# Nanobody substitutions at the interface with a bacterial HEPN domain-containing protein

The starting design is a 114-residue nanobody (VHH) set against a largely helical face of a bacterial HEPN domain-containing protein. All structures and outcomes here reflect a computational model of the interface, not laboratory measurements.

Target sequence: MIKPDNLLSTAKEFSLDENEVILRESIKLSYYYVYHTVYLLLNEKNINCNDQKMGSHEQLIGRVKSINDKEGRKLGDILRRLRNRRVNACYSLDKNNFTKQLASQHILECEKYIERFSNLIK

Starting nanobody: QVQLVETGGGLVQPGGSLRLSCTASGFDSSIDSATWYRQAPGKQRELVAVIRFDRGTTNYTDSVRGRFTISRDNTKNMVYLQMNSLKPEDTAVYYCNVGANPSWGQGTQVTVSS

Predicted starting complex, target first:
């Protein structure tokens, strides 16, 4: 079982590296920290997805948005944006804008997201 | 915890072929991509190839495009790197990562030498 705190601590370590490959991994790990933390919290609160045919990342976003208030919809949209940054880190091999600043800012956004999400589902 | 095992490396002559395999224990539904990297002695680790599972799309660094093919077998939780037309500059330890696993495997050594 992946422990989300290990993902975050490694993402922070990687965000200090000069190597673009490692900075891309920092962004990936930061997103997966959010993914697994949200997944575990939703399961703990028995918040389920109705569509088993969607991919796991789309299911997670749908589960967050199904929390029927304005904040749940906002956090679902933000989660999609965080996922899209991870997709860019995976696939945009010809881009050269994966910097220490981008990686560390992404980590802060992921940490802030988990704070907001945790408050939502109390 | 996901453990990664890379296999299939070896010694091969220039122009030869090798097929690398990546096995990951503990696959879960969050894993939607795989990446091959390589690191030559004294050099930084570099990207080689990536595959997106949900669309089957691939991308490659320019130095290997047209010679290497990344693929997966979703029935066996295996990711492959088919390496054709190998050159001495492809000599490196090759690593895979599935999703964004924080732990690296041991890698598999590829040596292209006459």
């Amino acid at each position: 079982m992946i422990k989300p705190d290990n993902l975050l601590s490694t993402a922070k370590e990687f965000s200090l590296d000069e190597n673009e490959v490692i900075l891309r991994e920092s962004i990936k790990l930061s997103y997966y920290y959010v993914y697994h933390t949200v997944y575990l919290l939703l399961n703990e609160k028995n918040i389920n997805c109705n569509d088993q045919k969607m991919g796991s990342h789309e299911q997670l976003i749908g589960r967050v948005k199904s929390i029927n208030d304005k904040e749940g919809r906002k956090l679902g949209d933000i989660l999609r944006r965080l996922r899209n940054r991870r997709v860019n880190a995976c696939y945009s091999l010809d881009k050269n804008n994966f910097t220490k600043q981008l990686a560390s800012q992404h980590i802060l956004e992921c940490e802030k997201y988990i704070e907001r999400f945790s408050n939502l589902i109390k | 915890q996901v453990q990664l095992v890379e296999t299939g490396g070896g010694l091969v002559q220039p122009g030869g072929s090798l097929r690398l395999s990546c096995t990951a224990s503990g696959f879960d539904s969050s894993i939607d991509s795989a990446t091959w990297y390589r690191q030559a002695p004294g050099k930084q680790r570099e990207l080689v190839a990536v595959i997106r599972f949900d669309r089957g799309t691939t991308n490659y660094t320019d130095s290997v495009r047209g010679r290497f093919t990344i693929s997966r077998d979703n029935t066996k939780n295996m990711v492959y790197l088919q390496m054709n037309s190998l050159k001495p500059e492809d000599t490196a330890v090759y690593y895979c990562n599935v999703g964004a696993n924080p732990s690296w495997g041991q890698g598999t050594q590829v040596t292209v030498s006459s």

Numbering runs sequentially along each chain, without an antibody numbering scheme. The binder's CDR1 lies against target Y32, Y35, S56, H57 and R86, while CDR2 meets target Y91 and L93. CDR3 reaches target L7, T10, E25, K28, L29 and Y32. The framework also takes part, with binder Y37, Q44, R45, L47 and W104 gathered mainly around the target stretch from N19 to K28.

Each trial makes substitutions in the binder and is compared with the parent, the best design up to that point.

## 1. D28T and P102L

With D28T and P102L, predicted affinity is essentially unchanged. Binder D28 only grazes target I2 and H36, and threonine makes no lasting contact. L102 keeps the proline's packing on target L7, T10 and L29 and adds N6. Binder G99 gains a backbone hydrogen bond to target K28, but binder S30 loses its contacts, so gains and losses may cancel. The parent is retained.

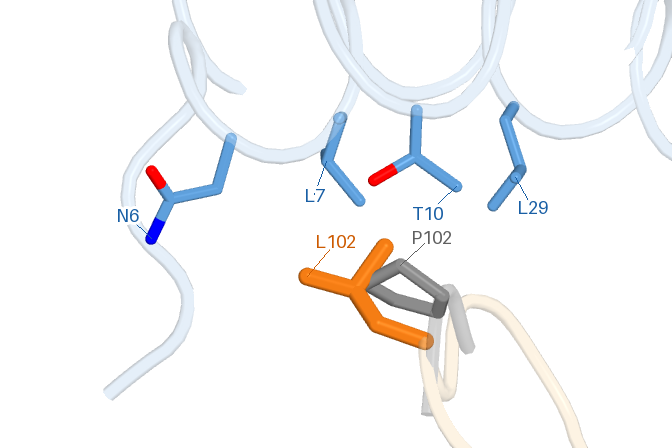
P102L beside target N6, L7, T10 and L29, with the old side chain gray, the new one orange and target residues blue. Here and below, any dashes link polar atoms that lie close in one sampled model; only those that persist from model to model count as bonds in the text.

## 2. G56N and P102L

Combining G56N with P102L leaves computed binding about level. Neither residue at binder position 56 engages the target steadily, and L102 again extends to target N6. Binder G99 picks up target K28, while binder Y37 and R45 lose hydrogen bonds to target K28 and N19. The mostly nonpolar patch under position 102 seems to accept leucine without rewarding it, and neither substitution is kept.

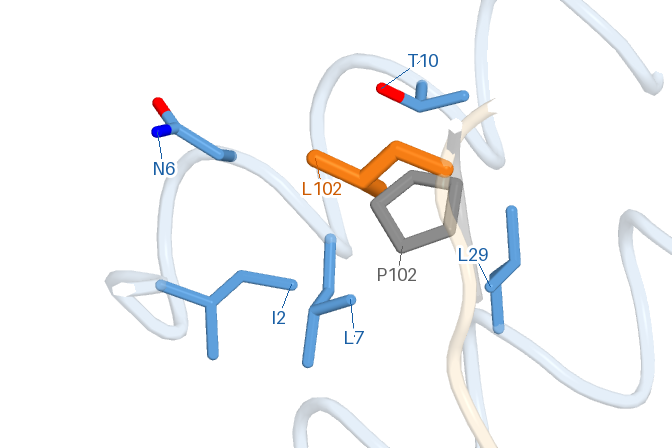
P102L with target I2, N6, L7, T10 and L29.

## 3. N101D

N101D is predicted to impair binding. The original CDR3 asparagine only brushes target L29, and the variant cannot be placed reliably on the target. A negative charge may be costly near this nonpolar surface, but so slight a contact does not establish the cause. The parent stands.

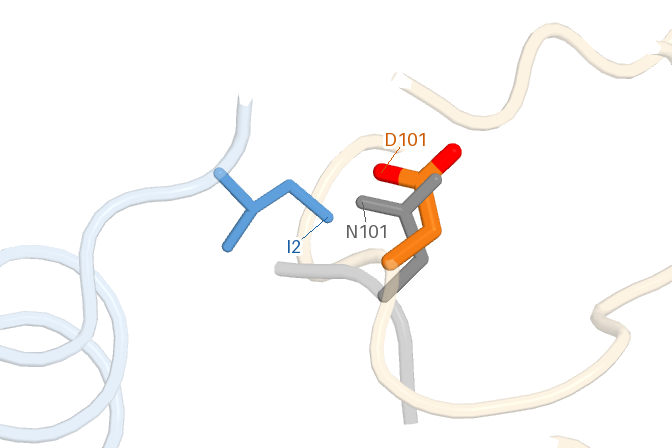
N101D with target I2.

## 4. N59Y and P102E

For N59Y with P102E, predicted affinity is much lower, and the pair is dropped. Binder N59 hydrogen-bonds to the backbone of target Y91 and rests on L93, while binder P102 lies on target L7, T10 and L29. The variant's pose is uncertain. Tyrosine may be too large to keep the backbone bond, and glutamate brings charge to a leucine-rich patch, so either could be responsible.

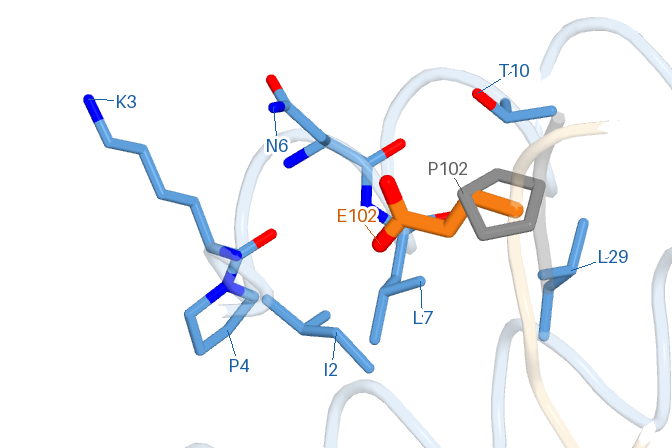
P102E laid onto the parent's pose, with target residues including N6, L7, T10 and L29.

## 5. S29E and D32S

S29E and D32S together are computed to be strongly unfavorable. Binder S29 bonds to target S56 through its backbone, which glutamate could in principle also do. Binder D32 hydrogen-bonds to target Y32 and forms a salt bridge with R86, which serine cannot replace. The lost charge is a plausible cause, although no dependable complex emerges to separate the effects. The parent is kept.

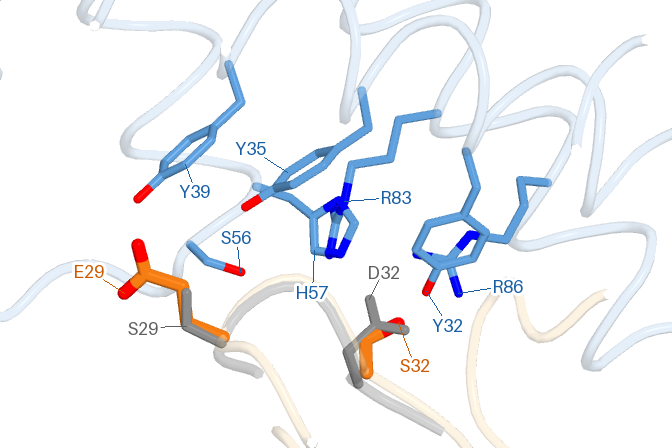
S29E and D32S laid onto the parent's pose, with target residues including Y32, S56, H57, R83 and R86.

## 6. S30Y

S30Y makes little difference to predicted affinity. Binder S30 makes backbone hydrogen bonds to target Y32 and H57 and touches Y35. Tyrosine keeps the H57 bond, loses the Y32 bond and spreads its ring over target I2, Y32, Y35 and H36. There appears to be room for an aromatic group, but the added packing brings no net benefit and is not adopted.

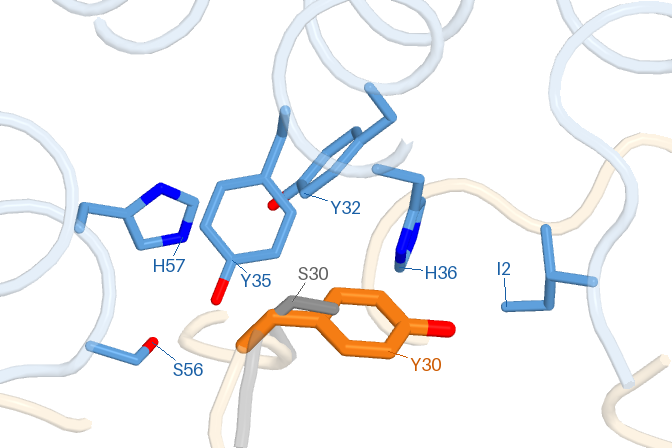
S30Y with target I2, Y32, Y35, H36, S56 and H57.

## 7. S30D and D32H

With S30D and D32H, computed binding goes down, so the parent remains. The serine's backbone contacts and the aspartate's salt bridge with target R86 cannot be followed into the variant, whose placement is unresolved. Histidine is mostly neutral and a poor partner for arginine, and an acid at binder position 30 apparently does not make up for it fully.

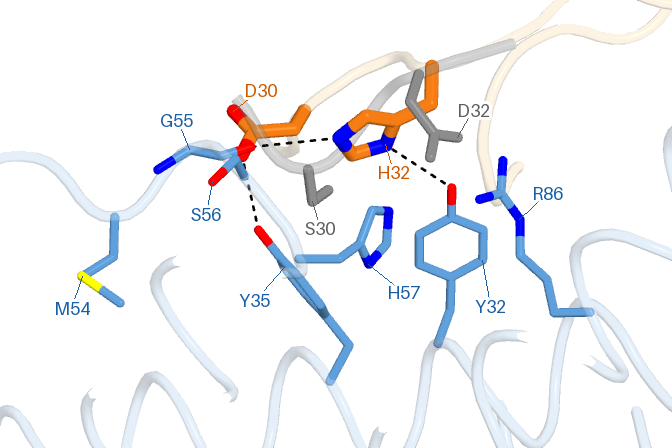
S30D and D32H with target residues including Y32, Y35, H57 and R86.

## 8. T35S and V50S

Predicted affinity decreases sharply when T35S is paired with V50S. Binder T35 sits just at the edge of target K28, whereas binder V50 packs against target Y91 and L93. Both substitutions remove carbon, and the variant has no well-defined binding position. Losing the valine's hydrophobic contact is a reasonable explanation, though it is not isolated. Both are discarded.

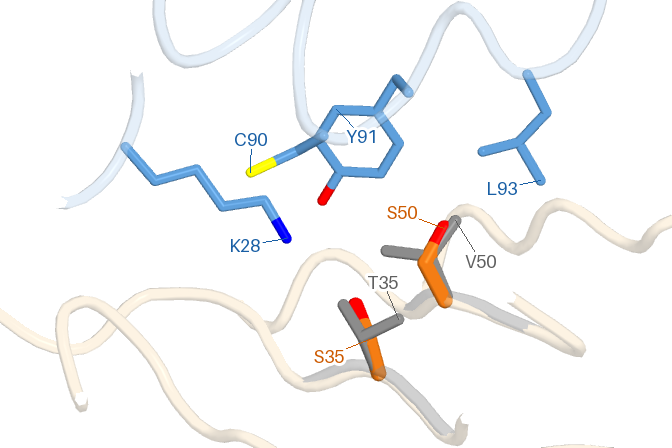
T35S and V50S laid onto the parent's pose, with target K28, C90, Y91 and L93.

## 9. D32H

D32H alone is predicted to impair binding severely and is not kept. It removes the carboxylate that links the binder to target Y32 and R86, and no trustworthy pose remains. This isolates position 32 and suggests that its small acidic side chain anchors CDR1. The contacts do not explain why the loss is milder when S30D accompanies it.

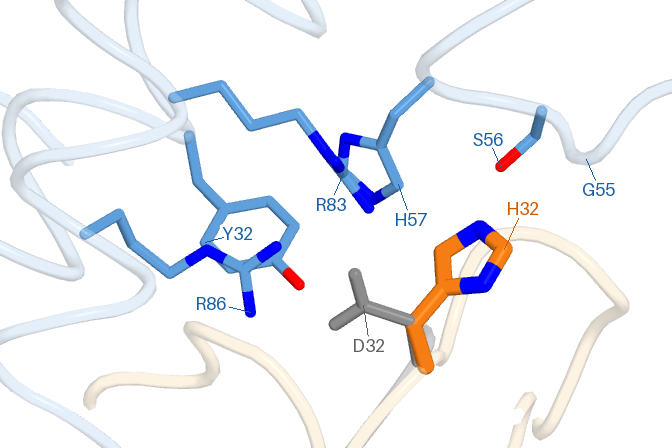
D32H laid onto the parent's pose, with target residues including Y32, H57, R83 and R86.

## 10. S30K

Under S30K, computed binding holds roughly steady. Lysine gives up the serine's contacts with target Y32, Y35 and H57 and forms no stable ones of its own. Target K28 exchanges a hydrogen bond with binder Y37 for one with the binder G99 backbone. Together with S30Y, this suggests that position 30 is permissive. The parent is unchanged.

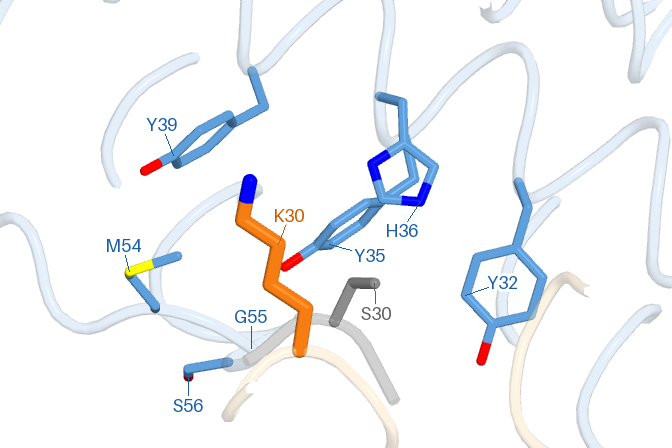
S30K with target residues including Y32, Y35, H36 and S56.

## 11. D32A and D54L

D32A with D54L lowers predicted affinity greatly. Alanine can reproduce neither the hydrogen bond to target Y32 nor the salt bridge with R86, and leucine removes a second acid that lies loosely beside target R83. The modelled arrangement is unreliable. The result fits the other replacements of binder D32, though D54L may contribute, and the pair is set aside.

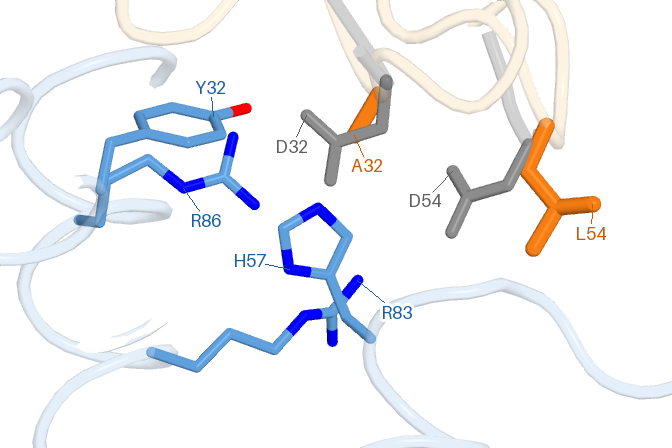
D32A and D54L laid onto the parent's pose, with target Y32, H57, R83 and R86.

## 12. S33K and A100F

For S33K and A100F, computed binding goes down steeply. Binder S33 lies lightly against target C90 and Y91, and binder A100 fits against target K28, L29 and Y32. Lysine adds positive charge near target K28 and R86, while phenylalanine may overfill the alanine's space. Without a settled pose, both explanations remain inferences. The parent carries on.

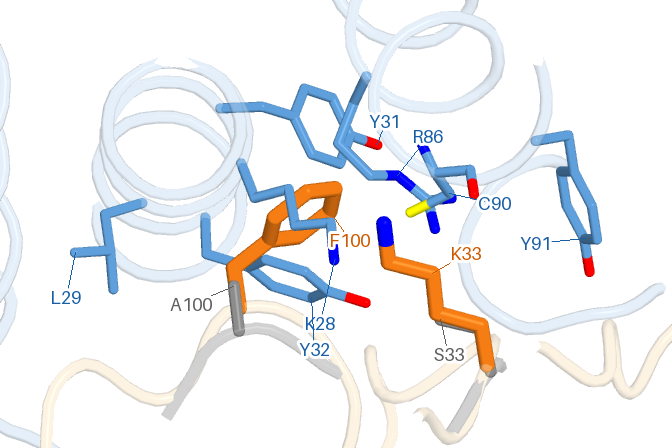
S33K and A100F laid onto the parent's pose, with target residues including K28, L29, Y32, R86, C90 and Y91.

## 13. V50L

V50L is computed to be unfavorable. Binder V50 packs on target Y91 and L93, and the leucine variant does not dock convincingly. Because leucine is also hydrophobic, the site probably depends on the compact, β-branched shape of valine, which stays in place.

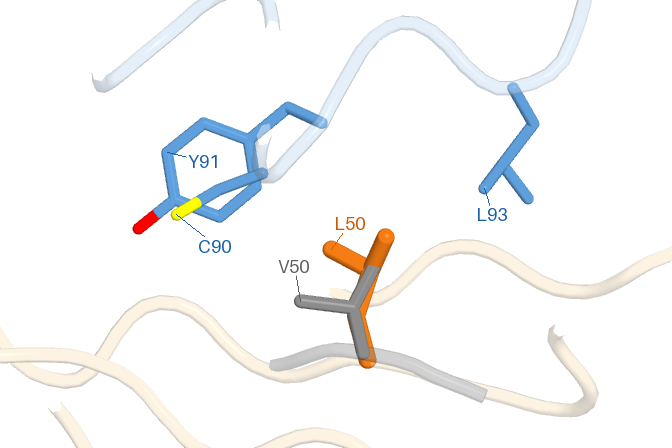
V50L with target C90, Y91 and L93.

## 14. N97R

With N97R, predicted affinity increases greatly. Binder N97 makes a hydrogen bond to target E25, whereas arginine packs along that glutamate and forms a salt bridge with it. Binder A100 shifts from target L29 to L7, and binder L47 and V50 lose contact with target L93. The new charge pair probably outweighs these losses, and the variant becomes the parent.

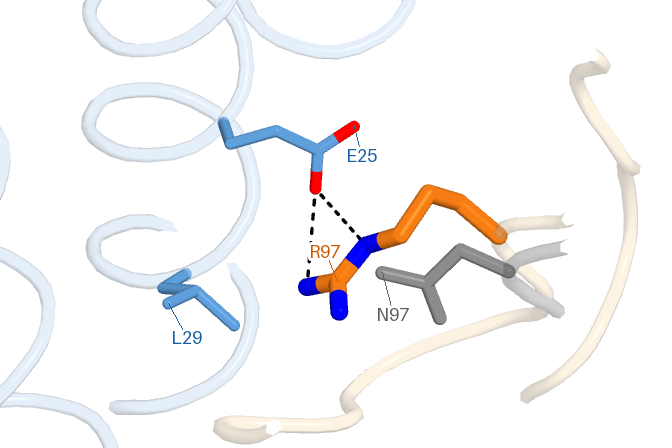
N97R with target E25 and L29.

## 15. R97V and P102L

R97V with P102L makes predicted affinity far lower. Valine forfeits the salt bridge and only skims target E25 and K28. L102 touches target L7 but loses the proline's contact with T10, and binder Y37 loses its hydrogen bond to target K28. Since both earlier P102L variants are about neutral, removal of the arginine is the likelier cause. The N97R parent is retained.

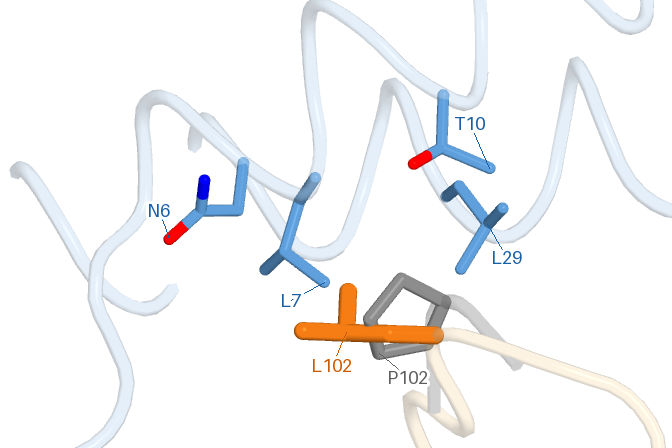
P102L with target N6, L7, T10 and L29.

## 16. R52L and T57S

R52L and T57S together are predicted to improve binding. Binder R52 packs on target Y91 but holds its positive charge close to target R83. Leucine preserves the packing without that repulsion. Binder S57 now touches target Y91, which T57 does not do steadily, and binder T58 and N59 add a backbone hydrogen bond and packing on the same tyrosine. Charge relief and a closer CDR2 fit may both help. Both substitutions pass into the new parent.

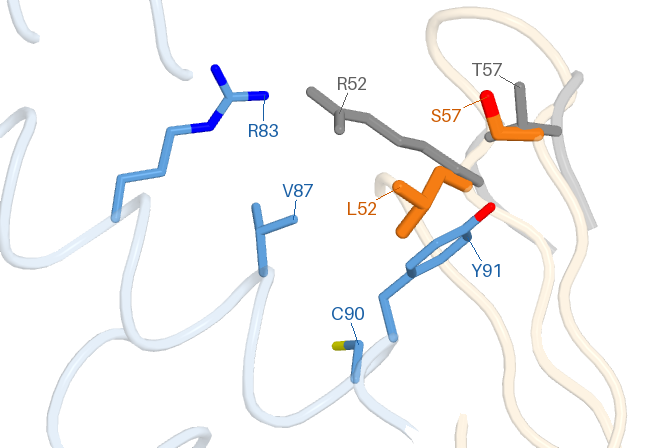
R52L and T57S with target R83, V87, C90 and Y91.

## 17. I31T and T35N

Predicted affinity is higher with I31T and T35N, and both are carried forward. Binder position 31 has no persistent target contact before or after. In this parent, binder T35 hydrogen-bonds to target K28. Asparagine keeps that bond and also reaches the backbone of target C90, although binder Y37 releases K28. An amide can both donate and accept hydrogen bonds, which may suit this gap, but an indirect effect of I31T cannot be excluded.

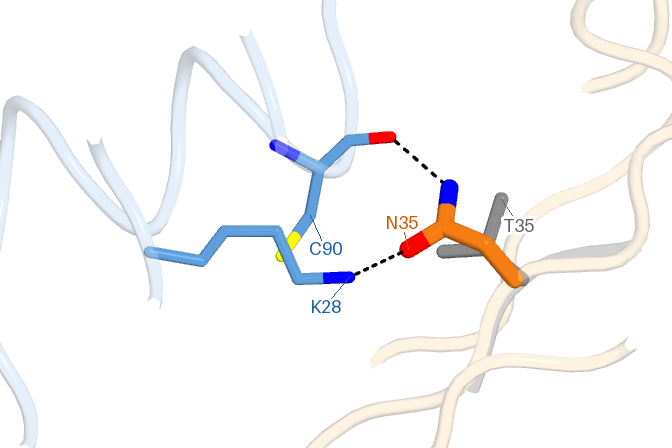
T35N with target K28 and C90.

## 18. S30G and S33H

S30G with S33H is computed to be unfavorable. Glycine keeps the backbone bond to target H57 but loses the serine's packing on Y35 and its hydrogen bond, in this parent, to H36. Binder H33 preserves S33's bond to target R86, adds bonds to K28 and Y32, and packs on K28, Y32 and C90. These richer contacts do not explain the decline, which might reflect crowding or a more flexible loop. Neither substitution is kept.

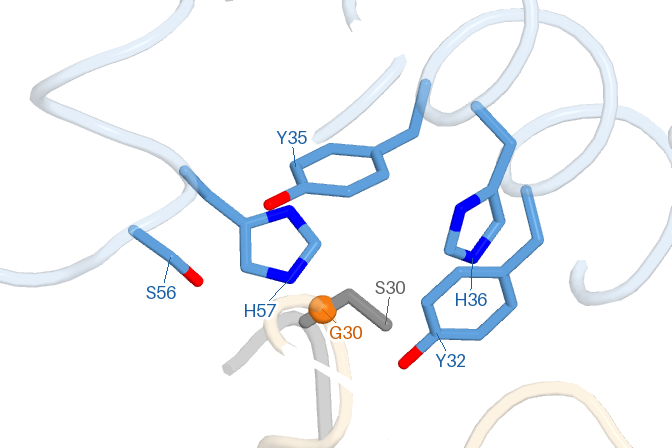
S30G with target Y32, Y35, H36, S56 and H57.

## Final design and target preferences

The best design is the trial 17 variant, carrying I31T, T35N, R52L, T57S and N97R. Its predicted affinity is much higher than that of the starting nanobody, and its interface is modelled with confidence.

Final nanobody: QVQLVETGGGLVQPGGSLRLSCTASGFDSSTDSANWYRQAPGKQRELVAVILFDRGSTNYTDSVRGRFTISRDNTKNMVYLQMNSLKPEDTAVYYCRVGANPSWGQGTQVTVSS

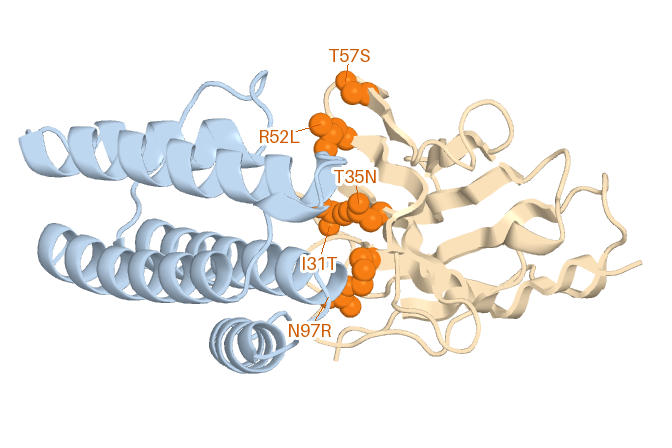
The final complex, with the target pale blue, the binder pale orange and side chains that differ from the start as orange spheres.

The predictions favor complementary charges at two sites. Arginine at binder position 97 pairs with target E25, which binder Y37 and W104 also contact. Aspartate at binder position 32 bridges target R83 and R86 in the final model and hydrogen-bonds to Y32 and H57. Every variant lacking this aspartate has lower predicted affinity.

Around target Y91, the models prefer a compact, uncharged CDR2 surface, with valine at binder position 50, leucine at 52, serine at 57 and asparagine at 59. Asparagine at binder position 35 suits the space between target K28 and C90. Support for these choices, except the valine, comes from paired substitutions. Binder A100 and P102 provide small nonpolar contacts around target L7, while binder position 30 tolerates tyrosine or lysine without gain.

The predictions argue against removing either charge pair, resizing binder V50 or placing aspartate at binder position 101. More tentatively, they disfavor positive charge near target R83 and R86, bulk at binder positions 33 and 100, and an acid at 102. Added contacts alone do not reliably raise computed binding on this target.